Q: A tryptophan sits in a loop of our target, a histidine phosphatase family protein from Sphingomonadales.

The target sequence is MRRRAVLAFTAALLTAGCAGTPAPQTIYVIRHLDTPEGVKDARLTSTGEARAQALVRWFGGKKLAAIYATPFARTRQTAAPLARERGLQPIDYDWTDAARLVEAVRVQPGDVLIVGHSNTVPEIVERFGGQRPAPLVHVDFGDLWLVREGRSERVKIEP

The starting minibinder, 90 residues long, is MLEEFIKKRNLTEDEKKFLKELYKNMDKFVKNAKEVPREEVGKFFRELMKKNPQFGSLAAAFYGLFSKVPEGDSKEVREVLDVIADVLAQ

Predicted complex (target, then binder):
Amino acid sequence: MRRRAVLAFTAALLTAGCAGTPAPQTIYVIRHLDTPEGVKDARLTSTGEARAQALVRWFGGKKLAAIYATPFARTRQTAAPLARERGLQPIDYDWTDAARLVEAVRVQPGDVLIVGHSNTVPEIVERFGGQRPAPLVHVDFGDLWLVREGRSERVKIEP
Amino acid sequence: MLEEFIKKRNLTEDEKKFLKELYKNMDKFVKNAKEVPREEVGKFFRELMKKNPQFGSLAAAFYGLFSKVPEGDSKEVREVLDVIADVLAQ
């Protein structure tokens, strides 16, 4: 049986003169980048900082409507170079409530980046309709998940 | 004692779920501490124990700490919550 490509879209309310079906939203999901193991309130390592700069280069000219991070140094540091480059202020979200995150992201007018944690990234990818990733272990840094139209793709961001 | 439990190397999945539910609700109470009545803290812990009967003694220990939040003494509570978050949000 052939699968149809289905543009799934919740209707967006726009001002007069702006109507139509927007392009499918891409949800980018990444764990905070490299931190030392076992350090309270860890900040990024020099490798993690380099990988955050590589994330900016990977995005290149790709547009983002929003960047979401949790209220931890490690997720904020991961988001910061891209957020600065795009003139965006990262939006805090509650890492214990992925359902609320999904609701917030659905009303964004374009693609978004979500910076999460090893215990939350698989669930976030799944809730946006991607195949749930395998559990992440501490050394798993730099996996960027692209979720769109019920599919997901993983790319590795190298420092 | 509570930090030793939270930081133990081999938390089970049930222990992680318990700590996550505790963190989610108590973080909200601490953020709104001026407006949190003692009864709401107690109600939460009764429901937490009902959902997690295997953790009753542990829930009682956390209640002993968190019942101080309505009295405006939230520094130790915030420290414990930060430890929980560090352990779970990897």

How do they meet?

A: The binder's Y23, A85, L88 and A89 lie against that tryptophan, the target's W95. Binder D86 forms a salt bridge with target R74, and the backbone of the binder's last residues hydrogen-bonds into the site. All structures and outcomes here are computed predictions of the interface, not measurements.

Q: The first trial puts K20→E + V83→T into the binder. What happens?

A: It ranks better and becomes the incumbent, the best design so far. Position 20 only grazes the target near T96, and position 83 only grazes K40, before and after. Binder D86 gains a backbone hydrogen bond to R74, but neither substitution can take the credit alone.

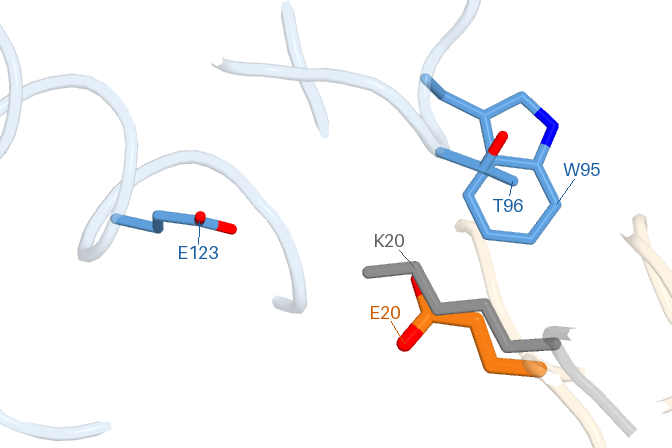
K20→E near target W95, T96 and E123, with the old side chain gray, the new orange and target residues blue. Only one of the repeated predictions is pictured each time, with dashes for its possible hydrogen bonds; only those that persist from model to model count as bonds in the text.

Q: And L88→D + A89→Q?

A: The pair scores far below the incumbent, with no reliable placement on the target. Binder L88 lay against W95, and A89 nestled among F72, W95 and H117. A charge and a longer polar side chain probably suit this aromatic patch poorly.

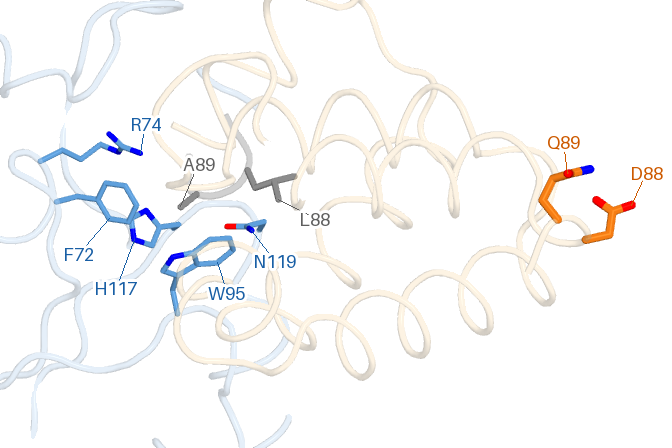
L88→D + A89→Q overlaid on the earlier pose, with target F72, R74, W95, H117 and N119.

Q: What about A89→H + Q90→Y?

A: This ranks far worse, and the binder's position is again uncertain. The backbone of A89 bonded to target R74 and H117, and that of Q90 to R31, H32 and S118. Two rings may be too bulky to let the tail sit so close.

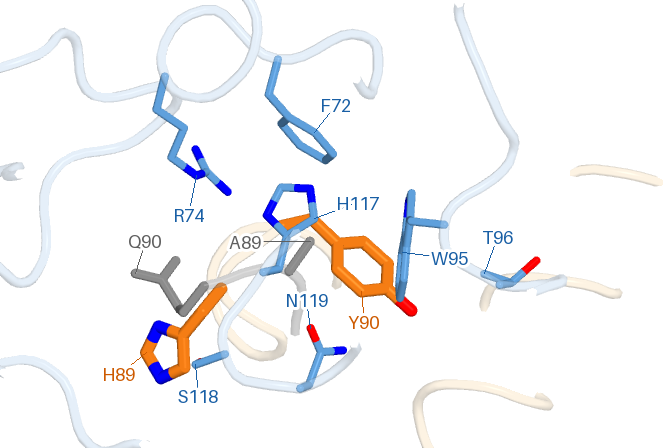
A89→H + Q90→Y overlaid on the earlier pose, with target F72, R74, W95, H117 and S118.

Q: P53→L + D73→E, both in binder loops?

A: The modelled interface improves greatly, and both are carried forward. Neither position had a lasting contact; now L53 brushes target P135, L136 and V137. The binder shifts: its Y23 leaves W95 and T96, while R46 meets G38, K50 forms a salt bridge with E37, and G56's backbone bonds to N119. Removing proline may free the loop, though the substitutions are not separated.

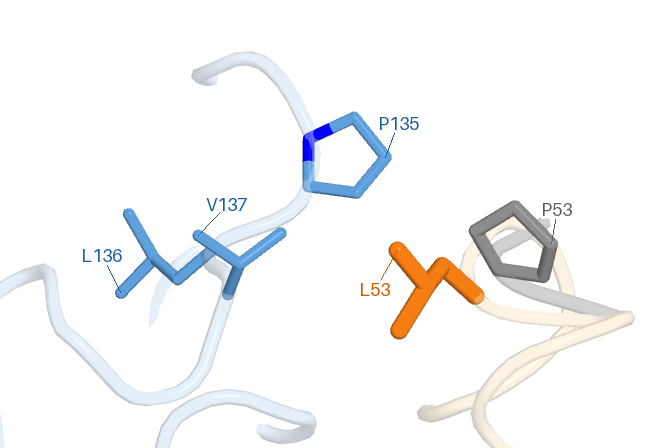
P53→L near target P135, L136 and V137, with the old binder overlaid on the new pose.

Q: A85→I + L88→A, in the last helix?

A: It ranks far worse, and no dependable pose emerges. Both binder residues rested against W95. Isoleucine may crowd the ring, or alanine may leave it uncovered.

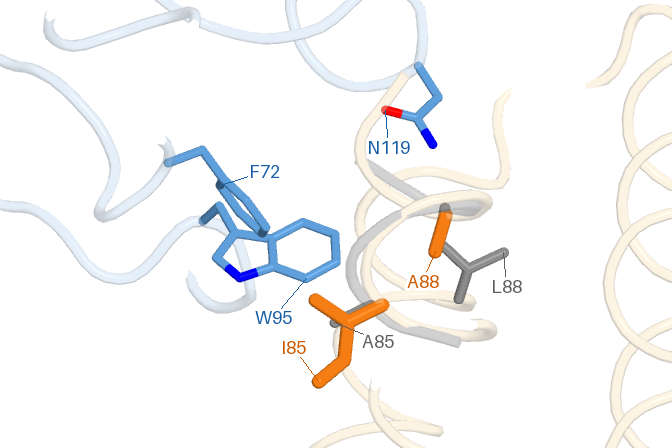
A85→I + L88→A beside target F72, W95 and N119.

Q: I6→M, in the first helix?

A: The ranking is essentially unchanged, so the incumbent stays. Neither side chain keeps any contact with the target.

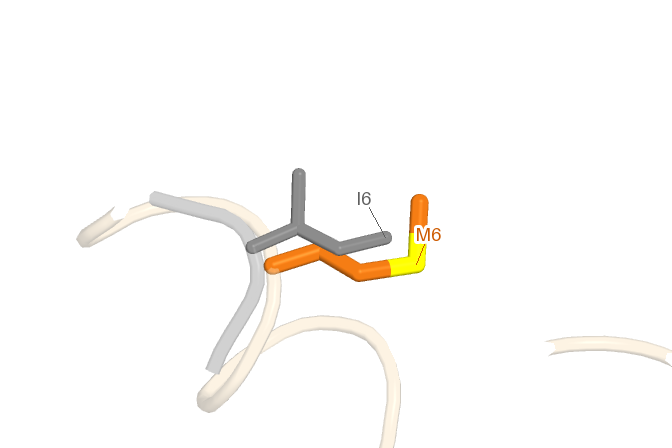
I6→M, with no target residue close enough to draw.

Q: How does L53→F + Q90→L fare?

A: The modelled interface deteriorates sharply. Binder F53 loses the leucine's light touch on the P135 loop. L90 keeps backbone bonds to H32 and S118 and reaches H117 and N119, but gives up R31. Binder S57 also loses its hold on N119, E123 and R132, a plausible cost that could stem from either substitution.

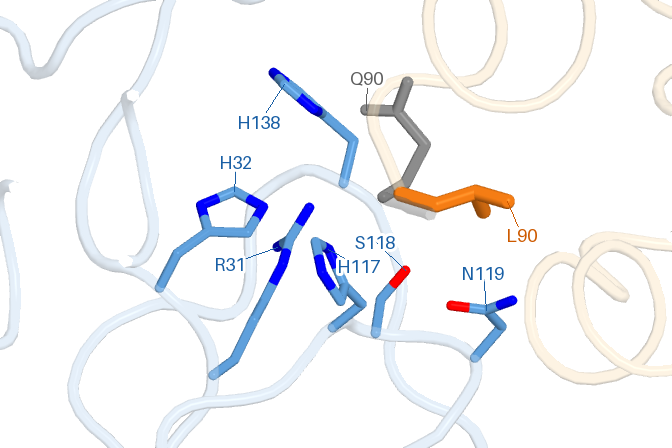
Q90→L among target R31, H32, H117, S118 and N119.

Q: E79→P + D86→E?

A: It comes out about level and is not kept. Binder position 79 loses only a faint touch on K40. E86 preserves the salt bridge with R74 and adds contact with F72, though the backbone bond to R74 goes, as do contacts from binder R46, G56 and T83. Keeping the acid may be what matters.

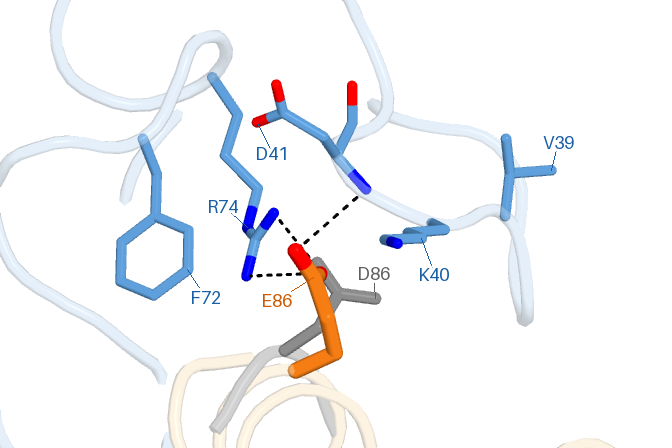
D86→E beside target K40, D41, F72 and R74.

Q: L53→V + G56→Y?

A: That scores far below the incumbent. Binder V53 is out of touch with the target, and Y56 leans against N119 where glycine made a backbone hydrogen bond. The K50 salt bridge to E37 disappears, along with S57's contacts to N119 and E123. The ring may be wedging the surfaces apart.

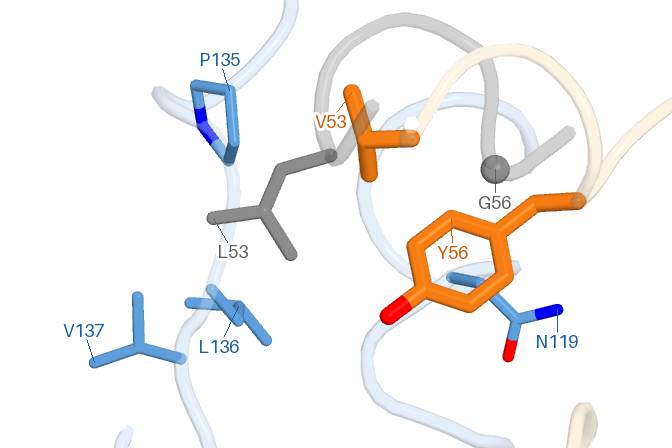
L53→V + G56→Y near target N119, P135, L136 and V137.

Q: Y63→H + L88→I?

A: It ranks worse. Both binder positions still meet W95, and position 88 keeps its backbone bond to N119, so the contacts offer no clear explanation. A smaller ring or a differently branched side chain may fit the tryptophan less snugly.

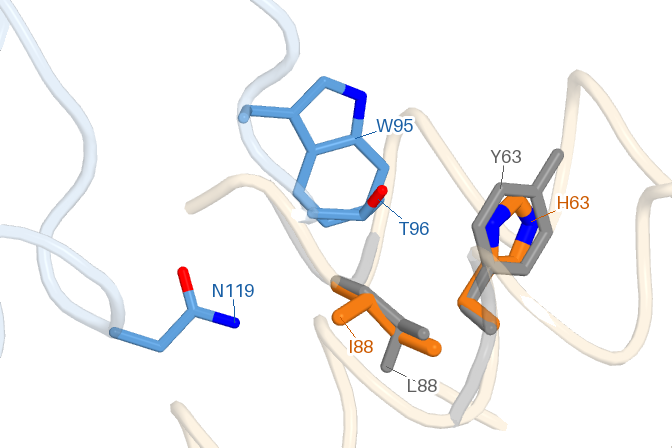
Y63→H + L88→I around target W95, T96 and N119.

Q: And L53→V alone?

A: It scores about the same, and leucine stays. Valine rests against target P135, in the loop that leucine brushed. This points to G56→Y as the likely cause of the earlier pair's drop.

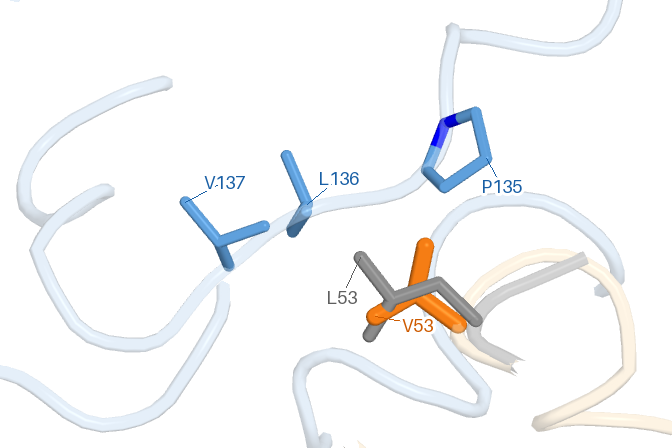
L53→V beside target P135, L136 and V137.

Q: G64→S, in the binder's fourth helix?

A: The modelled interface deteriorates greatly. Glycine only skimmed target T96, whereas serine presses against it and hydrogen-bonds to it, and binder A60 reaches it too. Added contacts need not help: this spot may have no comfortable room for a side chain.

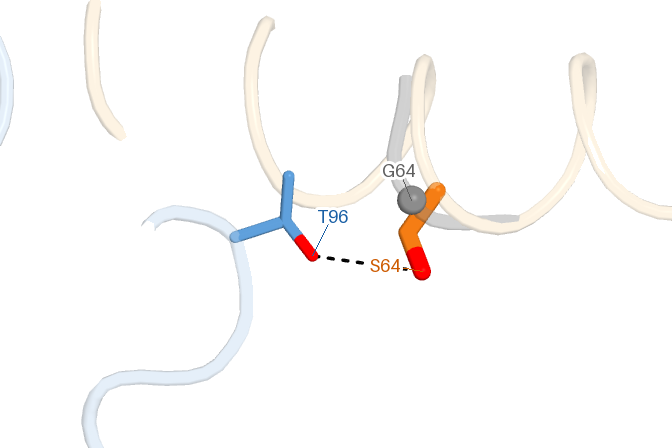
G64→S beside target T96.

Q: P70→Y, further along that helix?

A: It ranks better and becomes the incumbent. Neither residue has a lasting target contact, and binder G56 even loses its bond to N119. The contacts leave the gain unexplained; an effect on the binder's own fold is possible.

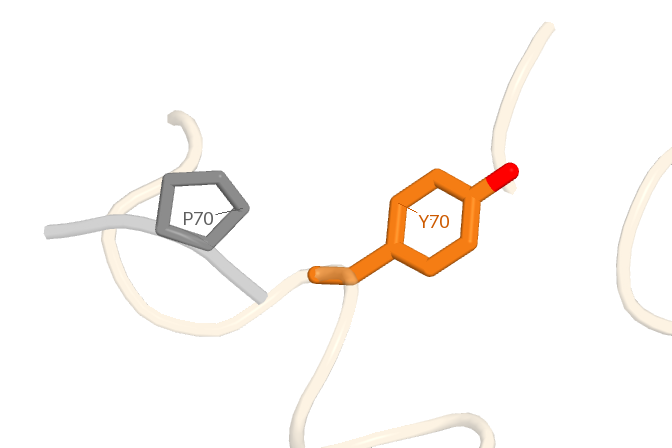
P70→Y, with the old binder overlaid on the new pose and no target residue close enough to draw.

Q: R46→T + Y63→R?

A: This scores far below the incumbent. Binder T46 no longer reaches G38, and L53 slips off P135. R63 still meets W95, but, like histidine earlier, may cover it less well than tyrosine. Neither replacement of Y63 is tested alone.

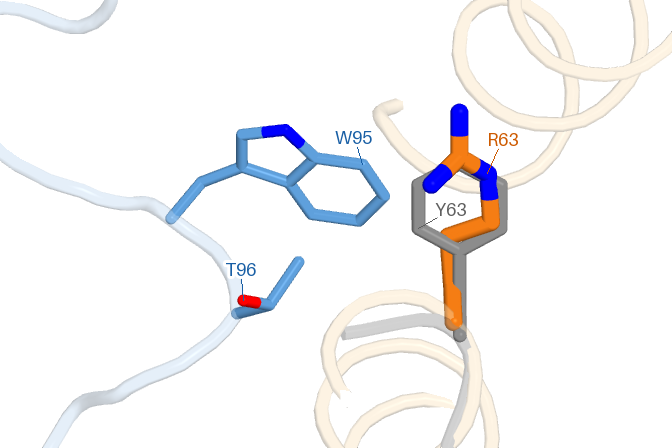
Y63→R beside target W95 and T96.

Q: R46→Y + A89→V?

A: The pair ranks worse. Binder Y46 trades contact with G38 for a hydrogen bond and packing with E37. V89 keeps alanine's contacts, but its neighbour L88 comes off W95. The extra bulk may displace the leucine, although position 46 could also be responsible.

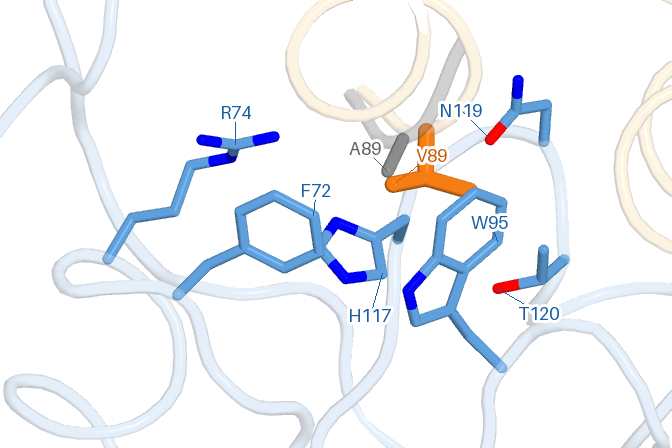
A89→V among target F72, R74, W95, H117 and N119.

Q: G64→R + D86→M?

A: It ranks far worse. Binder R64 gains salt bridges with target D94 and D97 and presses on T96. M86 still touches K40 but loses the bonds to R74 and D41, and T83's hydrogen bond to K40 goes too. Crowding at position 64, as suggested by serine, and the missing acid could both contribute.

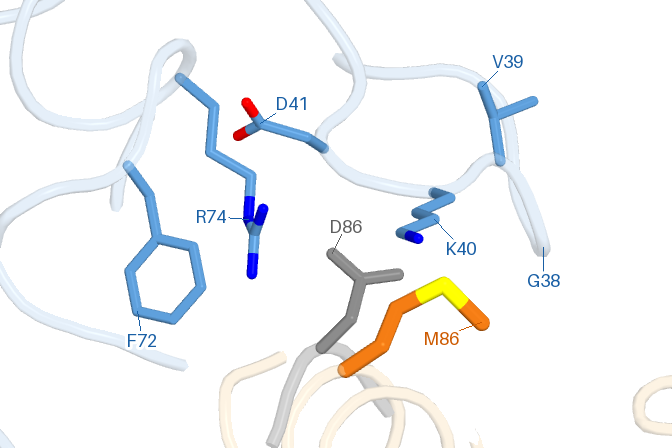
D86→M beside target K40, D41, F72 and R74.

Q: Which design is best overall?

A: The one carrying K20→E + V83→T + P53→L + D73→E + P70→Y. It ranks far better than the start, with a confidently predicted interface.

Its sequence is MLEEFIKKRNLTEDEKKFLEELYKNMDKFVKNAKEVPREEVGKFFRELMKKNLQFGSLAAAFYGLFSKVYEGESKEVREVLDTIADVLAQ

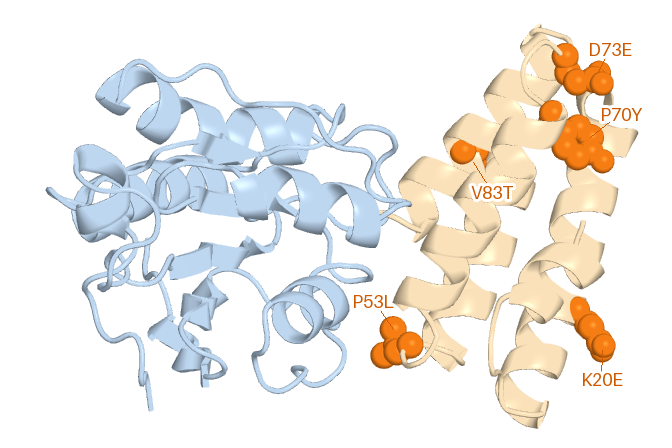
The final complex, target pale blue and binder pale orange, with side chains that differ from the start as orange spheres.

Q: What does this target want from a binder?

A: The predictions favor a close, largely nonpolar fit around target W95, supplied by binder A60, Y63, A85, L88 and A89: small side chains at 60, 85 and 89, tyrosine at 63 and leucine at 88. They favor an acid at 86 facing target R74, and a tail whose backbone bonds to R31, H32, R74, H117, S118 and N119.

Around that core, binder R46 meets G38, K50 pairs with E37, T83 bonds to K40, and S57 engages N119, E123 and R132. Leucine or valine at 53 suits P135.

Avoid adding a side chain at G64, and probably at G56. Be wary of bulk at 85, 89 and 90, charge at 88, and losing the acid at 86, though that evidence comes from paired substitutions.